The target is a cyclic nucleotide-binding domain-containing protein from Hymenobacteraceae.

Target sequence: MNPKYEFLKTVKPFNLLPDEVLQGIAELLEEVHYPKEQILYLQNESKLRGVDLIVQGEYEVFFYDSEQNKRLAATYGGGYCYGGTSILLNRRRSFRTVICRKGTLVYTLHRKEFLALCRTYEAFLHYFTAEYGRRMLNEEYATL

Starting nanobody, numbered sequentially along the chain: EVQLVESGGGLVQAGGSLRLSCVASGISIENNIMAWYRQPPGNERDWVATIMDDMTAYADSVKGRFTVSRDNAKNTLYLQMNSLEPEDTATYYCWDMSNNIWGQGTLVTVSS

Folding the sequences together gives this model.
Amino acid sequence: MNPKYEFLKTVKPFNLLPDEVLQGIAELLEEVHYPKEQILYLQNESKLRGVDLIVQGEYEVFFYDSEQNKRLAATYGGGYCYGGTSILLNRRRSFRTVICRKGTLVYTLHRKEFLALCRTYEAFLHYFTAEYGRRMLNEEYATL
Amino acid sequence: EVQLVESGGGLVQAGGSLRLSCVASGISIENNIMAWYRQPPGNERDWVATIMDDMTAYADSVKGRFTVSRDNAKNTLYLQMNSLEPEDTATYYCWDMSNNIWGQGTLVTVSS
């Protein structure tokens, strides 16, 4: 079996899509390996090219608030889809600084392909808009 | 000043219909992701529907009964609500998700 396809069946909201669609998406995934700890995205500077599906490793996500205080937003591991809400809302620059840990492996789905899924499948549009709404209404955005 | 103003709420009998409007000023909603939320009395604000370009998504509880749409020339978001049930009683809010701007809400009361 295609390992990218098998991985997609474990990642929300991809796991809600038909198997034939997942096989097609697997062919579009770009494999990216980060052998060393490094900064992937800088707050207010970096452009997200797509969503990153973390296969192994870890993203540490933080931001500097308006008073320049460093705030830890989250830590994400394998199975997480990073960046979907930012791309959906057409954010050209990252709201966060992201550092990956040594040996991080991701599958990246490029921006246009991700947006096409959101325009085709209700489950994608629902998942990312509901996730954003939950954060904004329940102040999870501010507690990190 | 940027505003979203909802209207069209009111008292309606179960089985009836209402059309809510959300008029935006100070911004264009044409390319934005827009949503309707509702807050039943004594409860949290819940998602109802989202529109992105021509794509729409609906909460299971309203699917088949509610339709979200927009008229870009009028800078207005709509929610057509059919086959209304008492459980649809809530304050309905328009949300520009792209800009994170909420309206003030319009009350819908559905009587049995």

All structures and binding outcomes described here are computer predictions, not laboratory measurements.

## Trial 1: Asn100 to Tyr

The starting nanobody is the first baseline. Its CDR3 residue Asn100, which rests against target Met136, is changed to Tyr. The variant is predicted to bind far worse, and the model cannot place it reliably on the target. The site may depend on the shape and polarity of asparagine's amide, which an aromatic ring does not reproduce.

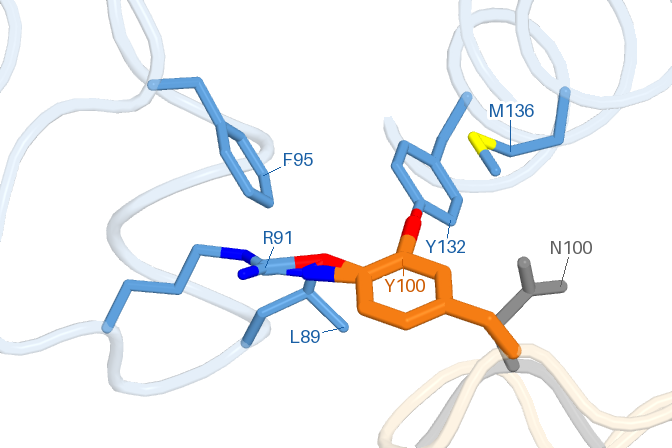
Asn100 to Tyr is shown near target Tyr132 and Met136, with the old side chain gray, the new one orange and target residues blue. The close-ups each come from a single predicted structure, whose polar contacts are dashed; the description keeps to bonds found in a majority of the models.

## Trial 2: Ser98 to Thr

Ser98, also in CDR3, makes a backbone hydrogen bond to target Arg91 and is swapped for Thr. Predicted affinity is essentially unchanged, so the baseline keeps Ser. Thr98 only grazes target Leu89 and Arg91. Threonine retains a small, hydroxyl-bearing side chain, and its extra methyl group appears to be tolerated without adding useful packing.

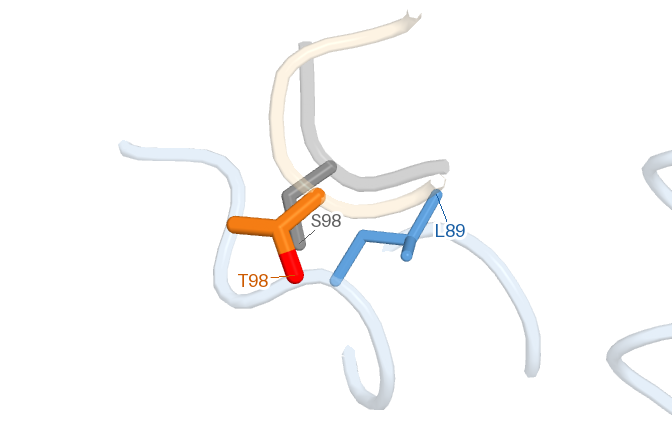
Ser98 to Thr is shown beside target Leu89.

## Trial 3: Ser98 to Lys

The same serine, with its backbone bond to target Arg91, now becomes Lys. By the model, this nanobody is much less likely to bind, and no dependable complex emerges. One plausible cause is that a long, positively charged side chain is poorly suited to a position beside an arginine.

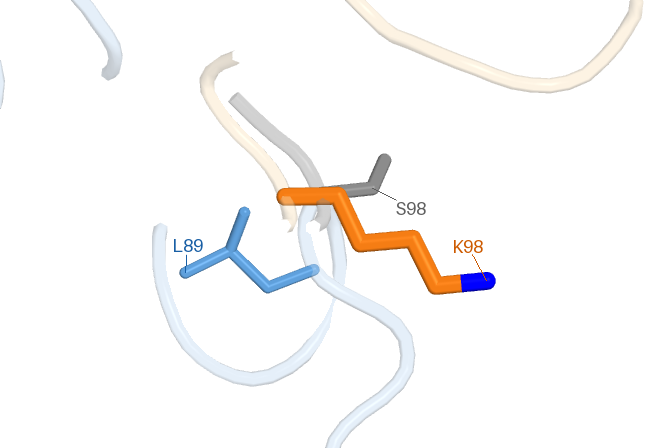
Ser98 to Lys is drawn with target Leu89.

## Trial 4: Thr56 to Leu and Ala57 to Tyr

Two CDR2 neighbors change together, Thr56 to Leu and Ala57 to Tyr. In the baseline, Ala57 sits against target Glu122 and Leu125, which Thr56 only brushes. Predicted affinity decreases sharply, and the binding orientation becomes uncertain. The added bulk may crowd the target helix, although the effects of the two swaps cannot be separated.

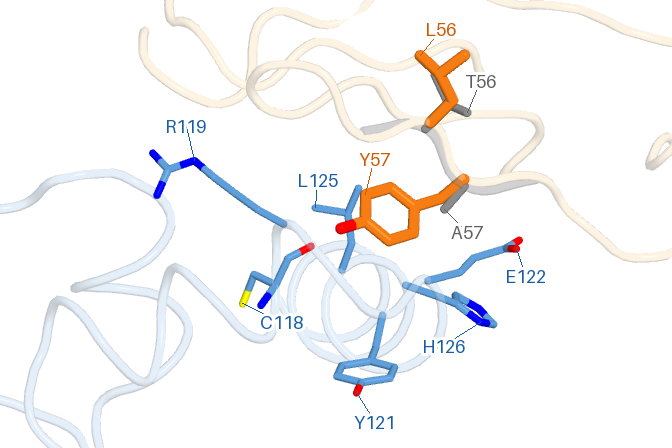
Thr56 to Leu and Ala57 to Tyr are overlaid on the baseline pose near target Glu122, Leu125 and His126.

## Trial 5: Thr56 to Asp

Thr56 alone is replaced by Asp, altering a residue in light contact with target Glu122 and Leu125. The design is predicted to bind far more weakly. No reliable structure is available to explain the loss, but repulsion between the new carboxylate and Glu122 is possible. The branched threonine may also help to hold CDR2 in shape.

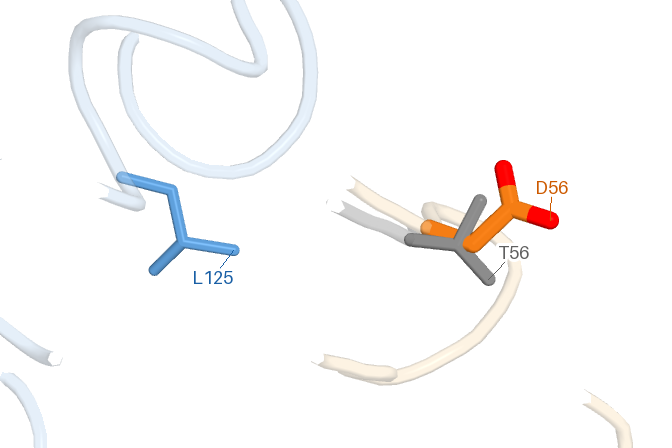
Thr56 to Asp appears next to target Leu125.

## Trial 6: Ala57 to Trp and Ser98 to Val

This trial pairs Ala57 to Trp with Ser98 to Val. The alanine lies against target Glu122 and Leu125, and the serine has a backbone hydrogen bond to target Arg91. The pair is predicted to bind much worse, with no well-defined placement on the target. An indole ring may not fit where a methyl group sat, and valine removes a hydroxyl, so either swap could contribute.

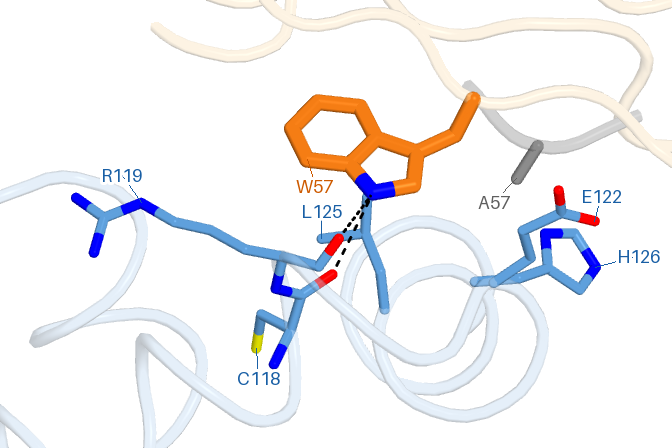
Ala57 to Trp is shown among target Glu122, Leu125 and His126.

## Trial 7: Met55 to Leu and Asn100 to Trp

Met55, which spans target Arg119, Tyr121, Glu122 and Leu125, becomes Leu, while Asn100, next to target Met136, becomes Trp. A large decrease in predicted affinity follows, and the new contacts cannot be assigned. Branched leucine may follow this surface less well than flexible methionine. However, an aromatic residue at position 100 is unfavorable by itself in trial 1, so the loss need not come from Leu55.

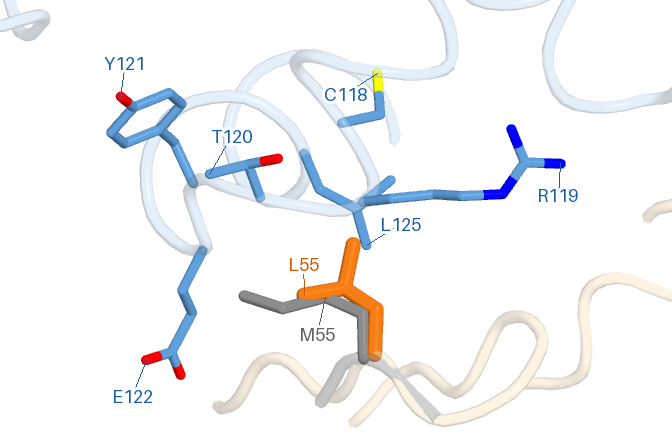
Met55 to Leu is drawn with target Arg119, Tyr121, Glu122 and Leu125.

## Trial 8: Asn100 to Lys

Asn100 is swapped for Lys at its contact with target Met136. Binding is far less likely, by the model, which finds no convincing arrangement of the two proteins. A flexible cation thus shares the fate of the aromatic side chains, suggesting a requirement for something particular to asparagine. The starting design remains the baseline.

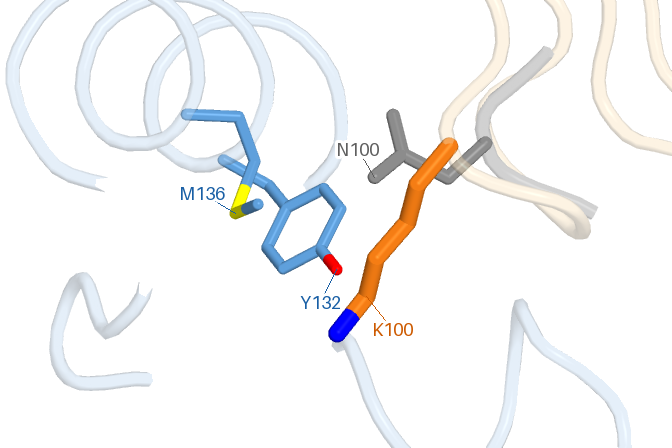
Asn100 to Lys is shown beside target Tyr132 and Met136.

## Trial 9: Met52 to Tyr

Met52 in CDR2 contacts target Leu88, Arg119 and Leu125, and is changed to Tyr. The variant is predicted to bind more tightly and becomes the baseline.

Tyr52 keeps those partners, reaches target Cys118 and forms a hydrogen bond to Arg119. Binder Asp53 now also packs against Arg119, while binder Thr50 loses its contact with target Thr129. The ring probably fills this largely nonpolar patch more fully than methionine does, while still offering a polar group near the arginine.

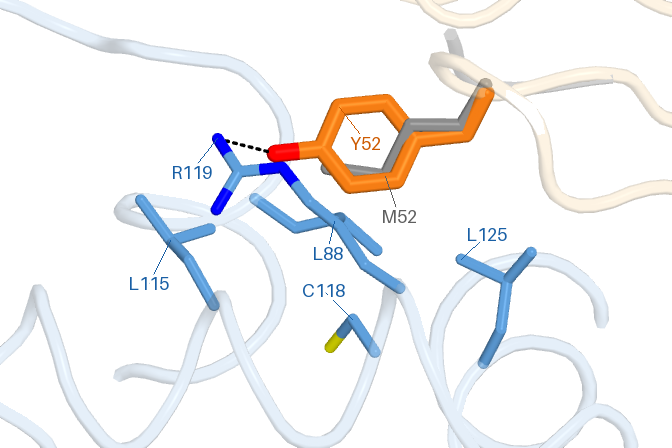
Met52 to Tyr is shown among target Leu88, Cys118, Arg119 and Leu125.

## Trial 10: Ile33 to Asn and Ala57 to His

On the Tyr52 baseline, Ile33 becomes Asn and Ala57 becomes His. Ile33, in CDR1, lies against target Leu88 and Thr129, and Ala57 against target Glu122. Predicted affinity decreases steeply, and the complex is no longer well defined. Asparagine puts a polar amide at a hydrophobic contact, and histidine again enlarges position 57. Both are plausible liabilities, but neither is tested alone.

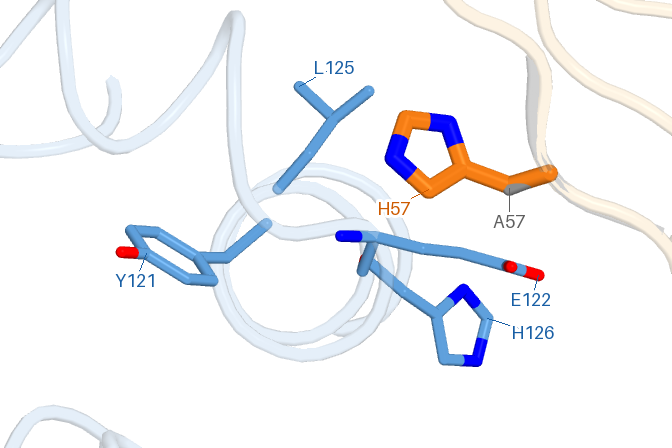
Ala57 to His is overlaid on the baseline pose near target Glu122, Leu125 and His126.

## Trial 11: Asp53 to Glu

Asp53 lies against target Arg119 and forms a salt bridge with it. Swapping it for Glu keeps the charge and adds one methylene group. The resulting design is predicted to bind much more weakly.

Glu53 makes only glancing contact with Arg119, and binder Tyr52 loses both its hydrogen bond to that residue and its packing against target Cys118. The salt bridge seems to need the shorter reach of aspartate, which may also help to seat the neighboring ring.

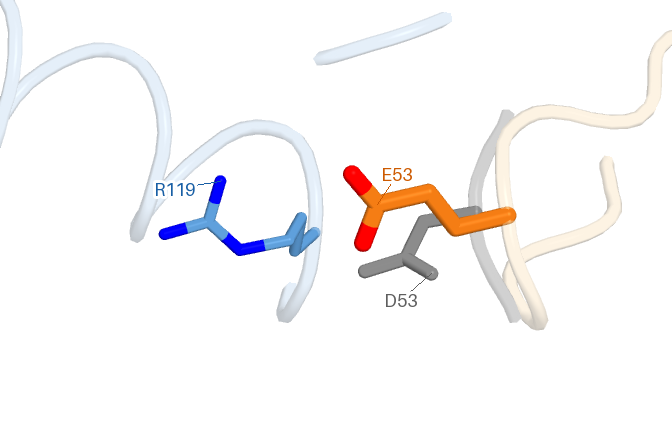
Asp53 to Glu is drawn with target Arg119.

## Trial 12: Asp54 to Glu and Ser98 to Thr

Asp54, which has no persistent target contact, becomes Glu, and Ser98, with its backbone hydrogen bond to target Arg91, becomes Thr. Predicted affinity increases, and both swaps join Tyr52 in the baseline.

Glu54 likewise finds no lasting partner, and Thr98 keeps the backbone bond, so the contacts do not explain the gain. Ser98 to Thr is neutral in trial 2, but that design lacks Tyr52, and the improvement here can be assigned only to the pair.

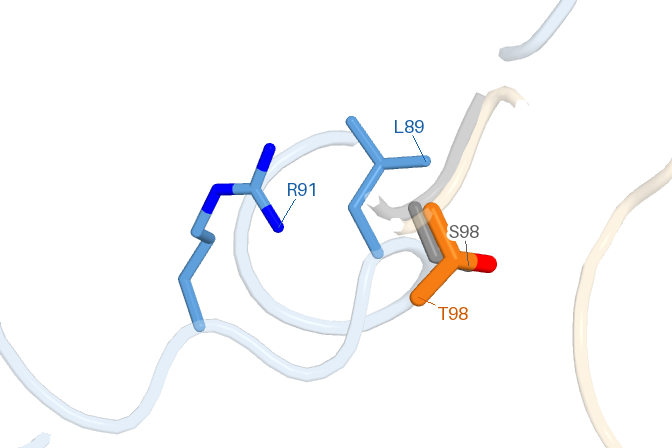
Ser98 to Thr is shown near target Leu89 and Arg91.

## Trial 13: Tyr58 to Asp

Tyr58 in CDR2, which only skims target Glu122 in this baseline, is changed to Asp. By the model, the variant is about as likely to bind as before, and the swap is not kept. Asp58 remains in marginal contact with Glu122, while binder Thr50 regains packing against target Thr129. Tolerance of so different a side chain suggests that position 58 is peripheral.

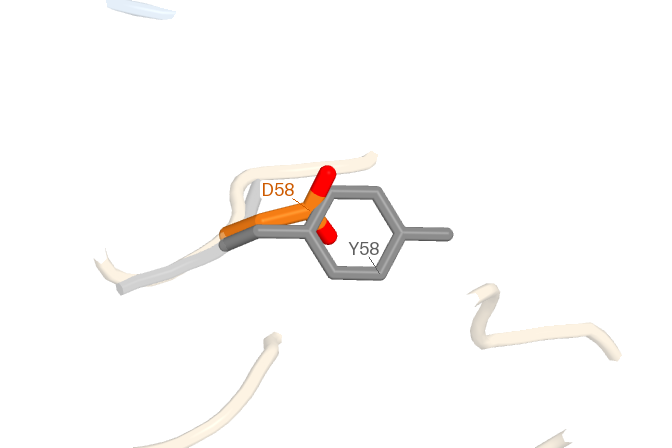
Tyr58 to Asp is shown with no target residue close enough to draw.

## Trial 14: Asn100 to Ser

Asn100, now in only slight contact with target Tyr132 and Met136, is shortened to Ser. This nanobody is predicted to bind far worse.

Ser100 forms a hydrogen bond to Tyr132 and binder Met97 gains contact with target Leu89, but binder Thr98 loses its backbone bond to target Arg91. Since smaller and larger replacements are both unfavorable, size alone is an unlikely explanation. Asparagine may instead support the CDR3 conformation that fits the target.

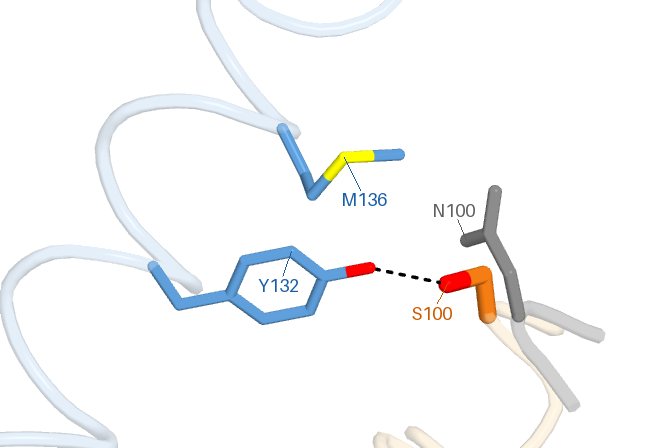
Asn100 to Ser appears beside target Tyr132 and Met136.

## Trial 15: Ile33 to Val

Ile33, resting on target Leu88, is trimmed by one carbon to Val. The design is predicted to bind better, and Val33 is carried into the baseline.

Val33 contacts both Leu88 and Leu89 of the target, and binder Thr50 gains packing against target Leu125. The smaller hydrophobic residue may let the surfaces settle together more closely. Binder Tyr52 loses its hydrogen bond to target Arg119, which suggests that this bond is dispensable.

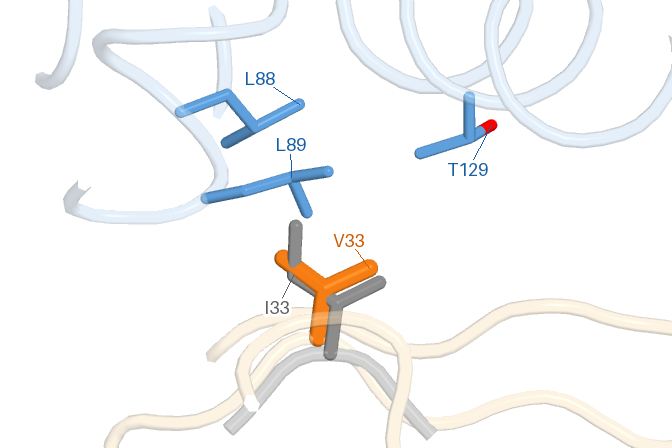
Ile33 to Val is drawn with target Leu88, Leu89 and Thr129.

## Trial 16: Tyr52 to Lys

Tyr52 is swapped for Lys where it nestles among target Leu88, Cys118, Arg119 and Leu125. Predicted affinity decreases greatly.

Lys52 just reaches target Leu88 and Asn90. Binder Met55 picks up Cys118, but binder Val33, Thr50 and Asp53 lose their packing against Leu88, Leu125 and Arg119, respectively. A positive charge probably suits neither the leucines nor the arginine, and removing the ring appears to loosen the surrounding interface.

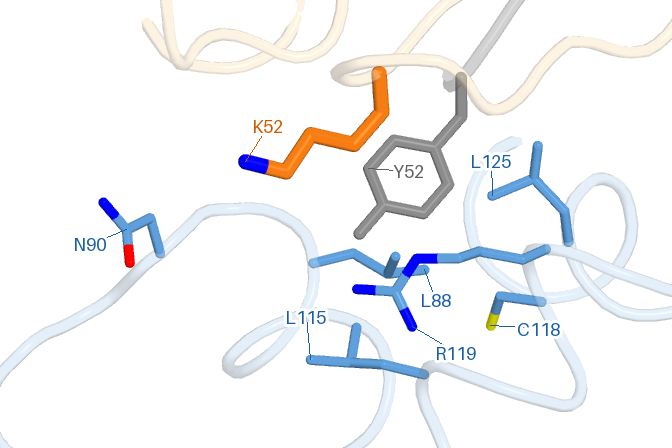
Tyr52 to Lys is shown among target Leu88, Asn90, Cys118, Arg119 and Leu125.

## Trial 17: Tyr52 to Phe and Met97 to Tyr

Tyr52 becomes Phe at its site against target Leu88, Cys118, Arg119 and Leu125, and Met97, which lies on target Thr129 and Tyr132, becomes Tyr. The model makes this variant much less likely to bind and gives it no trustworthy orientation. A rigid ring at position 97 may fit the helix poorly, but a cost from removing the hydroxyl at position 52 cannot be excluded.

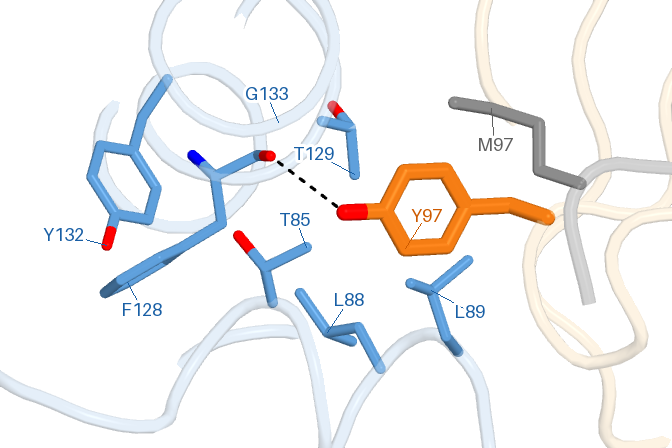
Met97 to Tyr is drawn near target Leu88, Leu89, Thr129 and Tyr132.

## Trial 18: Tyr52 to Asp and Thr56 to Val

Tyr52 to Asp is combined with Thr56 to Val. The tyrosine covers target Leu88, Cys118, Arg119 and Leu125, while the threonine lightly touches target Glu122 and Leu125. The combination is predicted to bind far more weakly, and its contacts are unresolved. A short carboxylate is unlikely to replace the ring's packing, even beside an arginine, and losing the threonine hydroxyl may add to the cost.

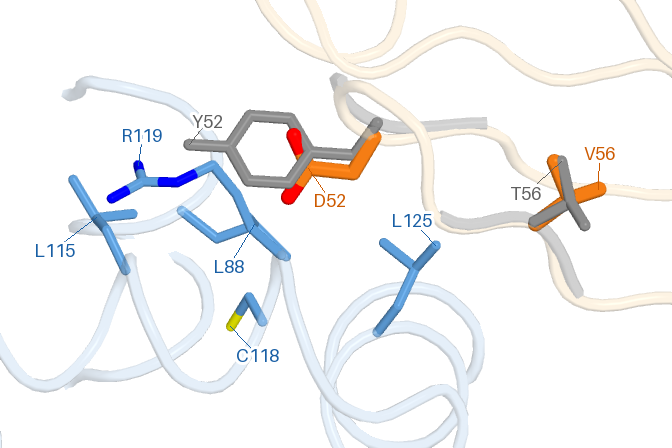
Tyr52 to Asp and Thr56 to Val are overlaid on the baseline pose near target Leu88, Cys118, Arg119 and Leu125.

## Final design and target preferences

The best design is the baseline from trial 15, carrying Ile33 to Val, Met52 to Tyr, Asp54 to Glu and Ser98 to Thr. It is predicted to bind far better than the starting nanobody, and its interface is modelled with confidence.

Final sequence: EVQLVESGGGLVQAGGSLRLSCVASGISIENNVMAWYRQPPGNERDWVATIYDEMTAYADSVKGRFTVSRDNAKNTLYLQMNSLEPEDTATYYCWDMTNNIWGQGTLVTVSS

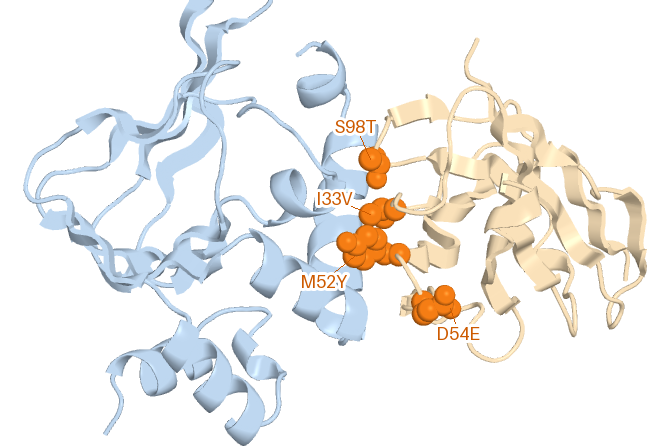
The final complex is shown with the target pale blue, the binder pale orange and the side chains that differ from the start as orange spheres.

The predictions favor close hydrophobic packing on a mostly helical target surface, supported by precisely placed polar contacts. At binder position 52 they favor tyrosine, set among target Leu88, Cys118, Arg119 and Leu125. Position 53 does better with a short acidic side chain for the salt bridge to Arg119, and position 33 with a compact hydrophobic one against Leu88 and Leu89. At position 98, small hydroxyl-bearing residues are compatible with the backbone bond to target Arg91.

The rest of the modelled interface relies on retained residues. Binder Thr50, Met55 and Ala57 line the target between Arg119 and Thr129, while binder Trp95 and Met97 cover Thr129, Tyr132, Gly133 and Met136. In the framework, Tyr37, Arg45 and Trp102 surround target Leu137, and Trp47 meets target His126. None of these binder residues is varied alone, so their individual preferences remain open.

The predictions also favor keeping Asn100 and Thr56 despite their sparse contacts. They disfavor lysine at positions 52 and 98, glutamate at 53 and aspartate at 56. Bulky residues at position 57 also appear unfavorable, although that evidence comes only from paired swaps.